# A helical minibinder against a Micrococcales NUDIX hydrolase

The starting design is a 93-residue minibinder whose second and third helices lie across strands and a helix of its target, a NUDIX hydrolase from Micrococcales.

Target sequence: MSPSMVIAAGGIVVRVRAHGPELVLIHRPKYDDWSLPKGKVDPGEGIADAALREVEEETALRCELGDYVGTIVYTDETDSPKRTHYWLMSVVGERDFVPNREIDGRRWVSIDDATALLRRAEDRSLLDVITPAVALP

Starting binder sequence: GGRAVRERYRAARGLIDEKIRDPATREDAIALNTASLFVFVAAMRYLRTGTPYARERLRDLADYMTRALPLLTNLPPRLVGAAYAFLDEVRRL

On the strand side, binder A31, T34, Y64, L71 and L72 line the target stretch from G70 to T75, while binder E27 and D28 reach target H85 and R83. On the helix side, binder F38 and L61 meet the surface around target S125, and binder R45 and R57 form salt bridges with target D128.

Every structure and outcome here is a computational prediction, with no experimental measurement behind it. Each variant mutates the binder and is compared with the incumbent, the best design so far.

## The target helix and the binder's periphery

R45V, in helix 2, ranks far below the starting design. Arginine forms a salt bridge with target D128, whereas valine is short and uncharged. The variant has no reliable docked model, which suggests that this charge pair helps locate the binder.

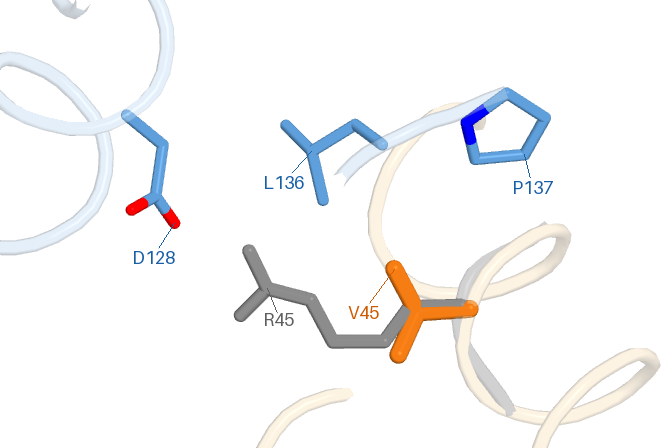
R45V is laid onto the earlier design's pose near target D128, L136 and P137, with the old side chain gray, the new one orange and target residues blue. The close-ups each come from a single predicted structure, whose polar contacts are dashed; a bond that most other predictions lack is treated as absent in the text.

With L61F, in helix 3, predicted affinity decreases sharply. Leucine rests against target A121 and S125, but with phenylalanine the binder's placement becomes uncertain. A rigid aromatic ring may be too bulky so close to the target helix.

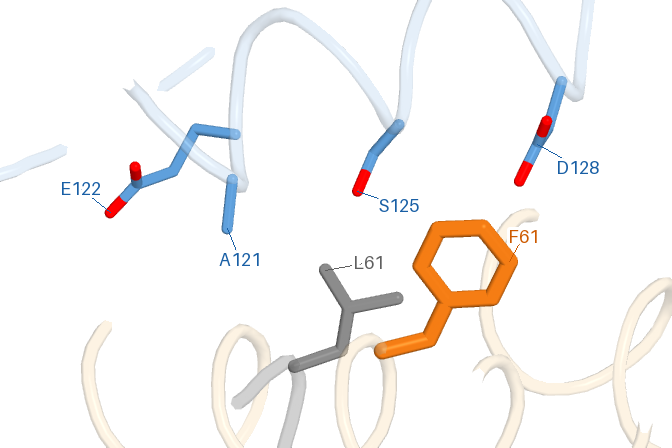
L61F is shown with target A121, E122, S125 and D128.

K19M, in helix 1, ranks higher and becomes the incumbent. Neither lysine nor methionine keeps contact with the target, so the interface does not explain the gain. An effect on the binder's own fold is possible.

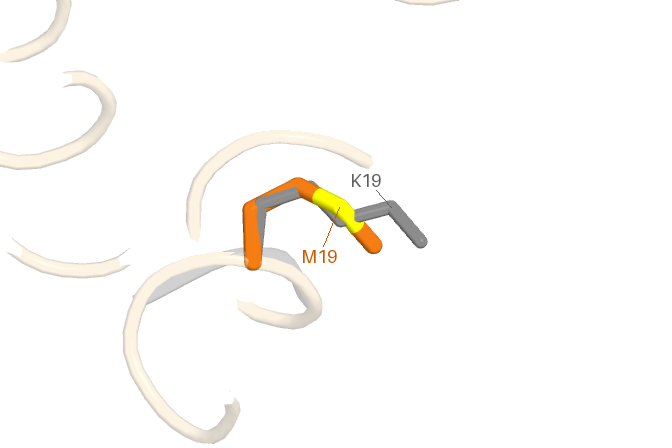
K19M is shown with no target residue close enough to draw.

Predicted affinity decreases with N33Q, in helix 2. The amide side chain grows by one methylene, but neither version engages the target consistently, leaving the loss unexplained.

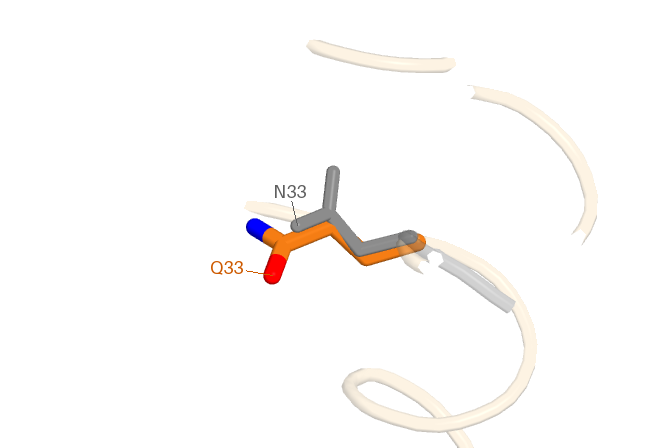
N33Q appears alone, with no target residue within drawing range.

## Along the target strands

A31V, also in helix 2, ranks much lower. Alanine sits against target T71; valine keeps that contact and adds target V73 and R83, but binder L72 loses its hold on V73. The branched side chain probably wedges the surfaces apart, so extra contacts need not mean a better fit.

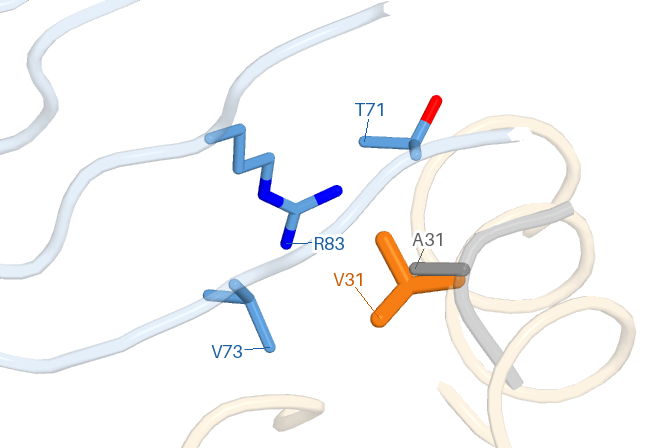
A31V is shown beside target T71, V73 and R83.

L71W, in helix 3, lowers predicted affinity. Leucine covers target V73, Y74 and T75. Tryptophan trades Y74 for target P81, and binder L72 again parts from V73. The large ring seems to disturb the packing that the neighboring leucines share.

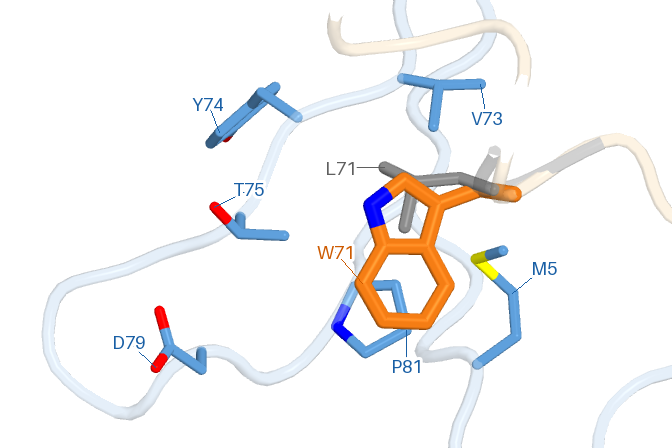
L71W is shown among target M5, V73, Y74, T75, D79 and P81.

N33R ranks about level with the incumbent and is not kept. Asparagine stays clear of the target, and arginine only grazes target Y68, apparently too lightly to matter.

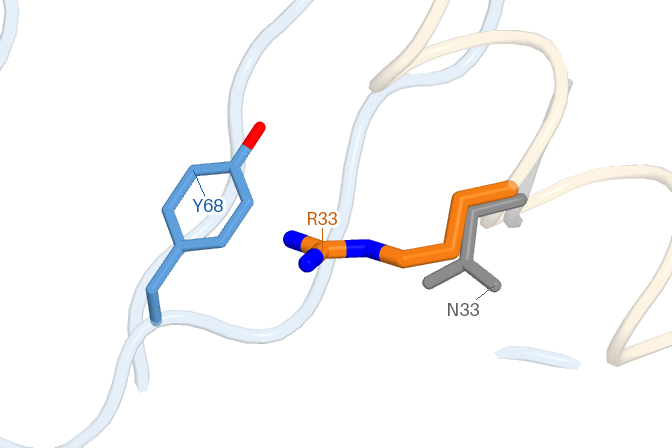
N33R is shown near target Y68.

For T34H, in helix 2, the decrease in predicted affinity is large. Threonine nestles against target G70 and T71 and hydrogen-bonds to the T71 backbone. Histidine keeps that bond, but its packing shifts to target Y68 and G70. Meanwhile binder E27 loses its hydrogen bond to target H85, and binder I30 and A31 separate from target Y68 and T71. The ring likely displaces this end of the helix.

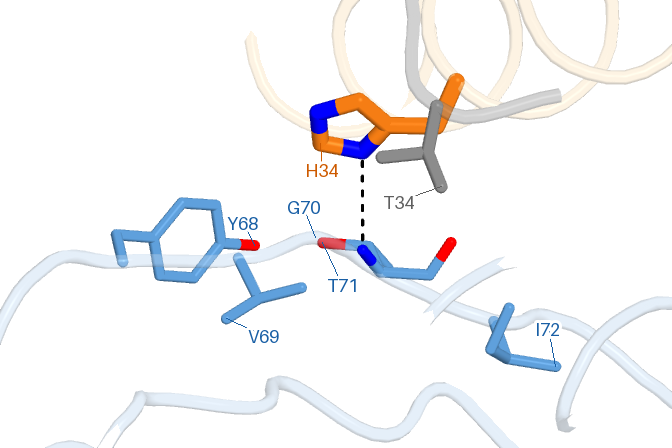
T34H is shown against the target stretch from Y68 to I72.

The pair T34I and Y64V ranks far lower. Both original residues hydrogen-bond to the target strand's backbone, T34 at T71 and Y64 at V73, and neither new side chain can do so. No dependable pose emerges, and this variant cannot apportion the loss between the mutations.

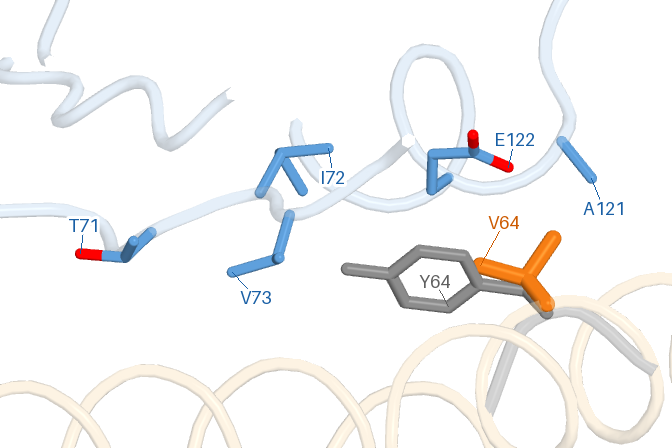
Y64V, from the double variant, is laid onto the earlier design's pose near target T71, I72, V73, A121 and E122.

Y64V alone also decreases predicted affinity steeply. Besides its backbone hydrogen bond, this helix 3 tyrosine lies against target I72 and E122, bridging strand and helix. Valine has neither the reach nor the hydroxyl, and docking is again uncertain. This mutation could account for the pair's result, so the effect of T34I remains unknown.

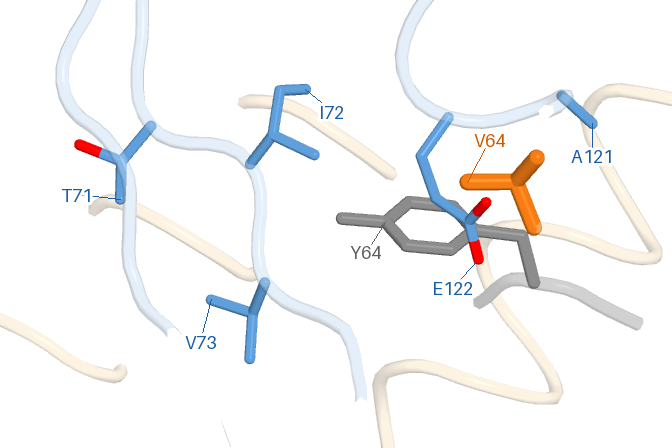
Y64V is shown with target T71, I72, V73, A121 and E122.

A68K, one helical turn along, ranks far below the incumbent. Alanine just brushes target V73, and the lysine variant finds no well-defined placement. A long, charged side chain may lack room beside this nonpolar strand residue.

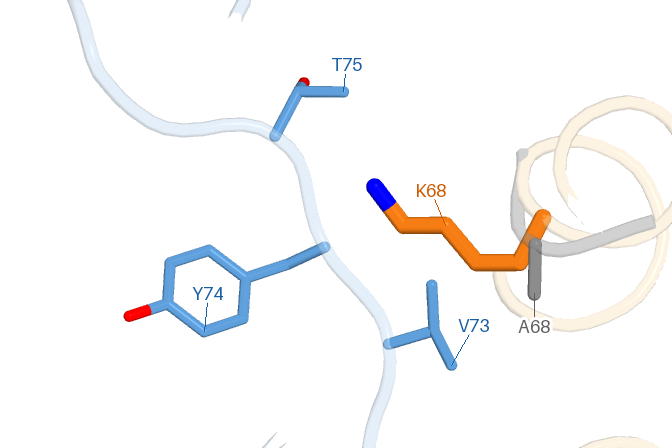
A68K is shown beside target V73, Y74 and T75.

## The central groove and its flanks

Together, F38Q and F40E in helix 2 increase predicted affinity, and both join K19M in the new incumbent. F38 spreads over target I72, E122, S125, L126 and V129. Glutamine keeps the S125 contact and hydrogen-bonds to the E122 backbone, exchanging broad packing for a directional bond. Position 40 has no lasting target contact before or after, though glutamate may suit it better if it faces solvent. Neither mutation is tested alone, so the credit stays with the pair.

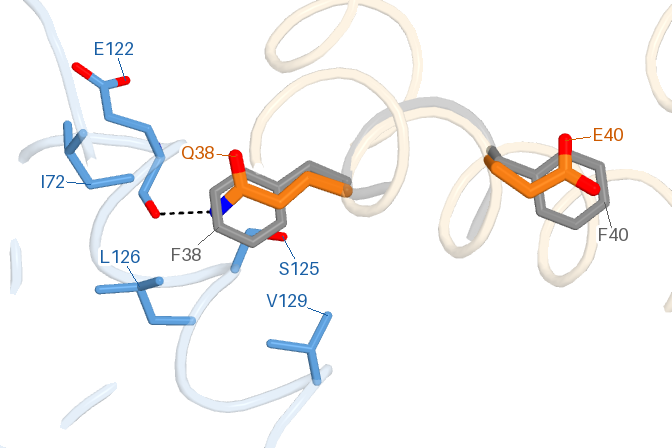
F38Q and F40E are shown with target I72, E122, S125, L126 and V129.

Combining R45N with L71R gives a variant that ranks much lower. Asparagine cannot form the salt bridge with target D128, and arginine brings a charge to where leucine covers target V73 to T75. The complex is not modelled with confidence, and either mutation could be responsible.

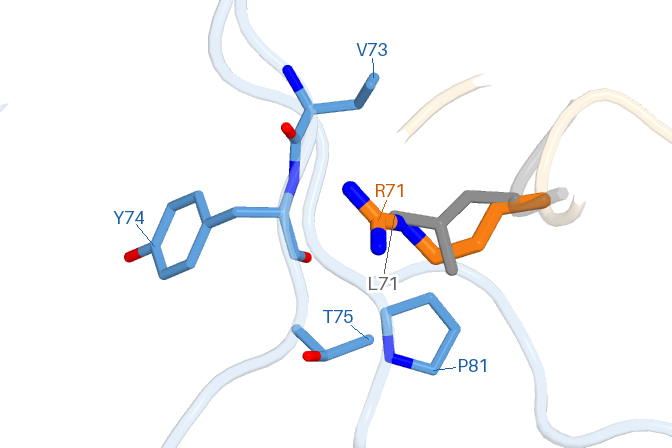
L71R, from the double variant, is laid onto the earlier design's pose near target V73, Y74, T75 and P81.

Predicted affinity decreases greatly with L61K. Leucine's contacts with target A121 and S125 give way to an unresolved binding mode. Although acidic target residues lie nearby, the site seems to want a compact nonpolar group, which would also explain the phenylalanine result.

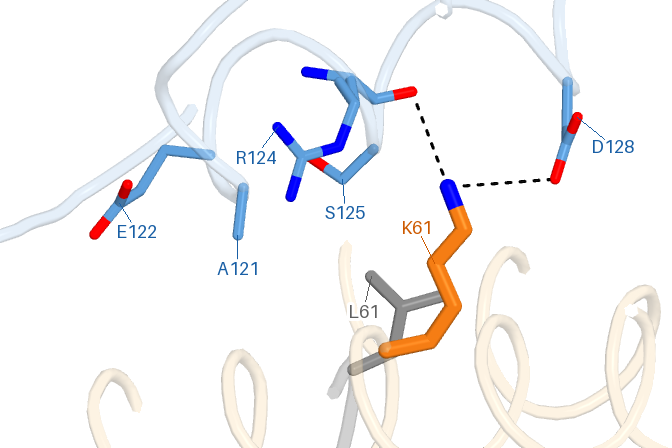
L61K is shown with target A121, E122, R124, S125 and D128.

L71T ranks far lower. Threonine is shorter and more polar than the leucine that spans target V73 to T75, and the variant has no trustworthy pose. Taken with tryptophan, this suggests a need for a medium-sized hydrophobic side chain.

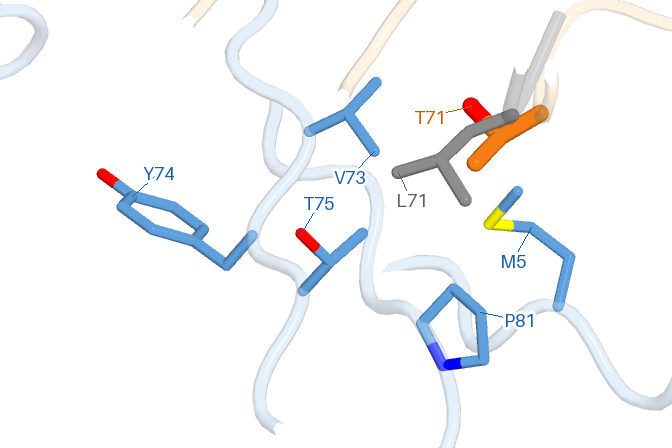
L71T is shown among target M5, V73, Y74, T75 and P81.

Y53F, in helix 3, leaves predicted affinity essentially unchanged, so the incumbent stands. Removing the hydroxyl ends a faint contact with target T115, which appears to contribute little.

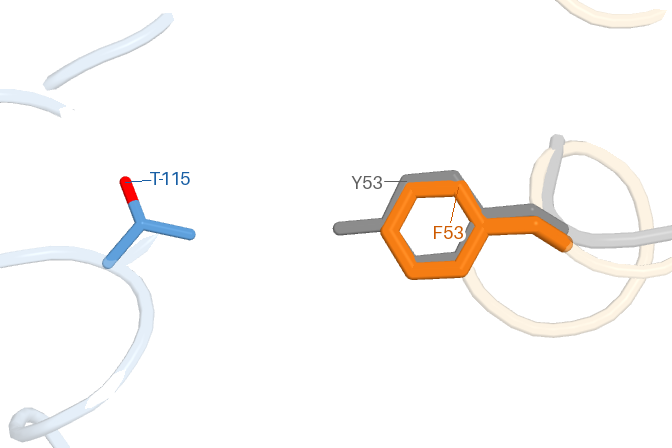
Y53F is shown near target T115.

L61I ranks higher and is carried forward. Leucine touches target A121 and S125, while isoleucine touches target E122 and S125. It keeps leucine's size and nonpolar character, unlike phenylalanine or lysine, and branching nearer the backbone may fit the target helix more closely.

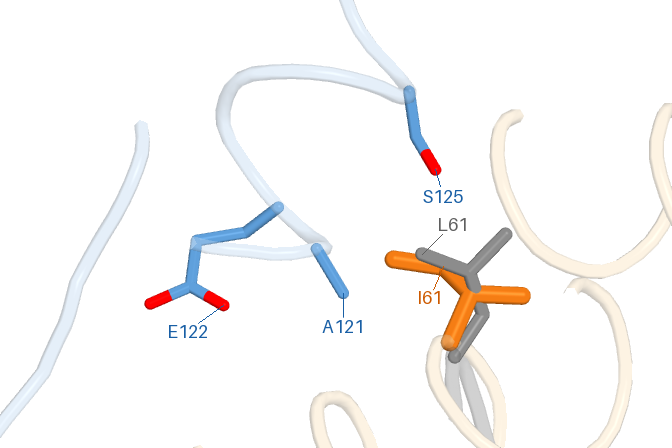
L61I is shown against target A121, E122 and S125.

With D28S and L37P, both in helix 2, predicted affinity decreases markedly. In the incumbent, D28 forms a salt bridge with target R83 and L37 leans on target V129. Serine removes the charge, proline tends to break a helix, and the variant cannot be placed reliably. Their separate effects are unknown.

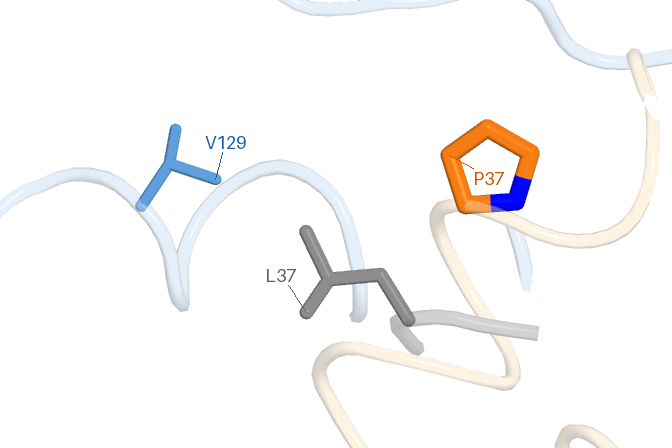
L37P, from the double variant, is shown near target V129.

## The interface as a whole

The best design overall carries K19M, F38Q, F40E and L61I. It ranks far higher than the start, and its interface is predicted with confidence.

Final binder sequence: GGRAVRERYRAARGLIDEMIRDPATREDAIALNTASLQVEVAAMRYLRTGTPYARERLRDIADYMTRALPLLTNLPPRLVGAAYAFLDEVRRL

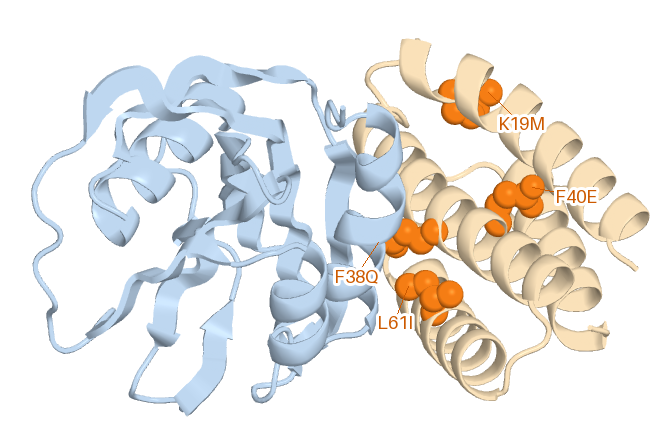
The final complex has the target in pale blue, the binder in pale orange and the side chains that differ from the start as orange spheres.

Along the target strand, the predictions favor a close fit with hydrogen bonds to the backbone. That means small side chains at binder positions 31 and 68, threonine at 34, tyrosine at 64, and leucine at 71 beside L72 over target V73.

Against the target helix, they favor a compact aliphatic residue at binder position 61, with isoleucine the best of those tried, and arginine at 45 opposite target D128. Binder Q38, bonded to the target E122 backbone, is favored in combination with E40. The binder's D28 salt bridge and L37 packing persist, although their individual worth is untested, and M19 helps without a steady contact of its own.

The predictions disfavor added bulk at binder positions 31, 34, 61 and 71, lysine at 61 or 68, and shortening the side chain at 45, 64 or 71.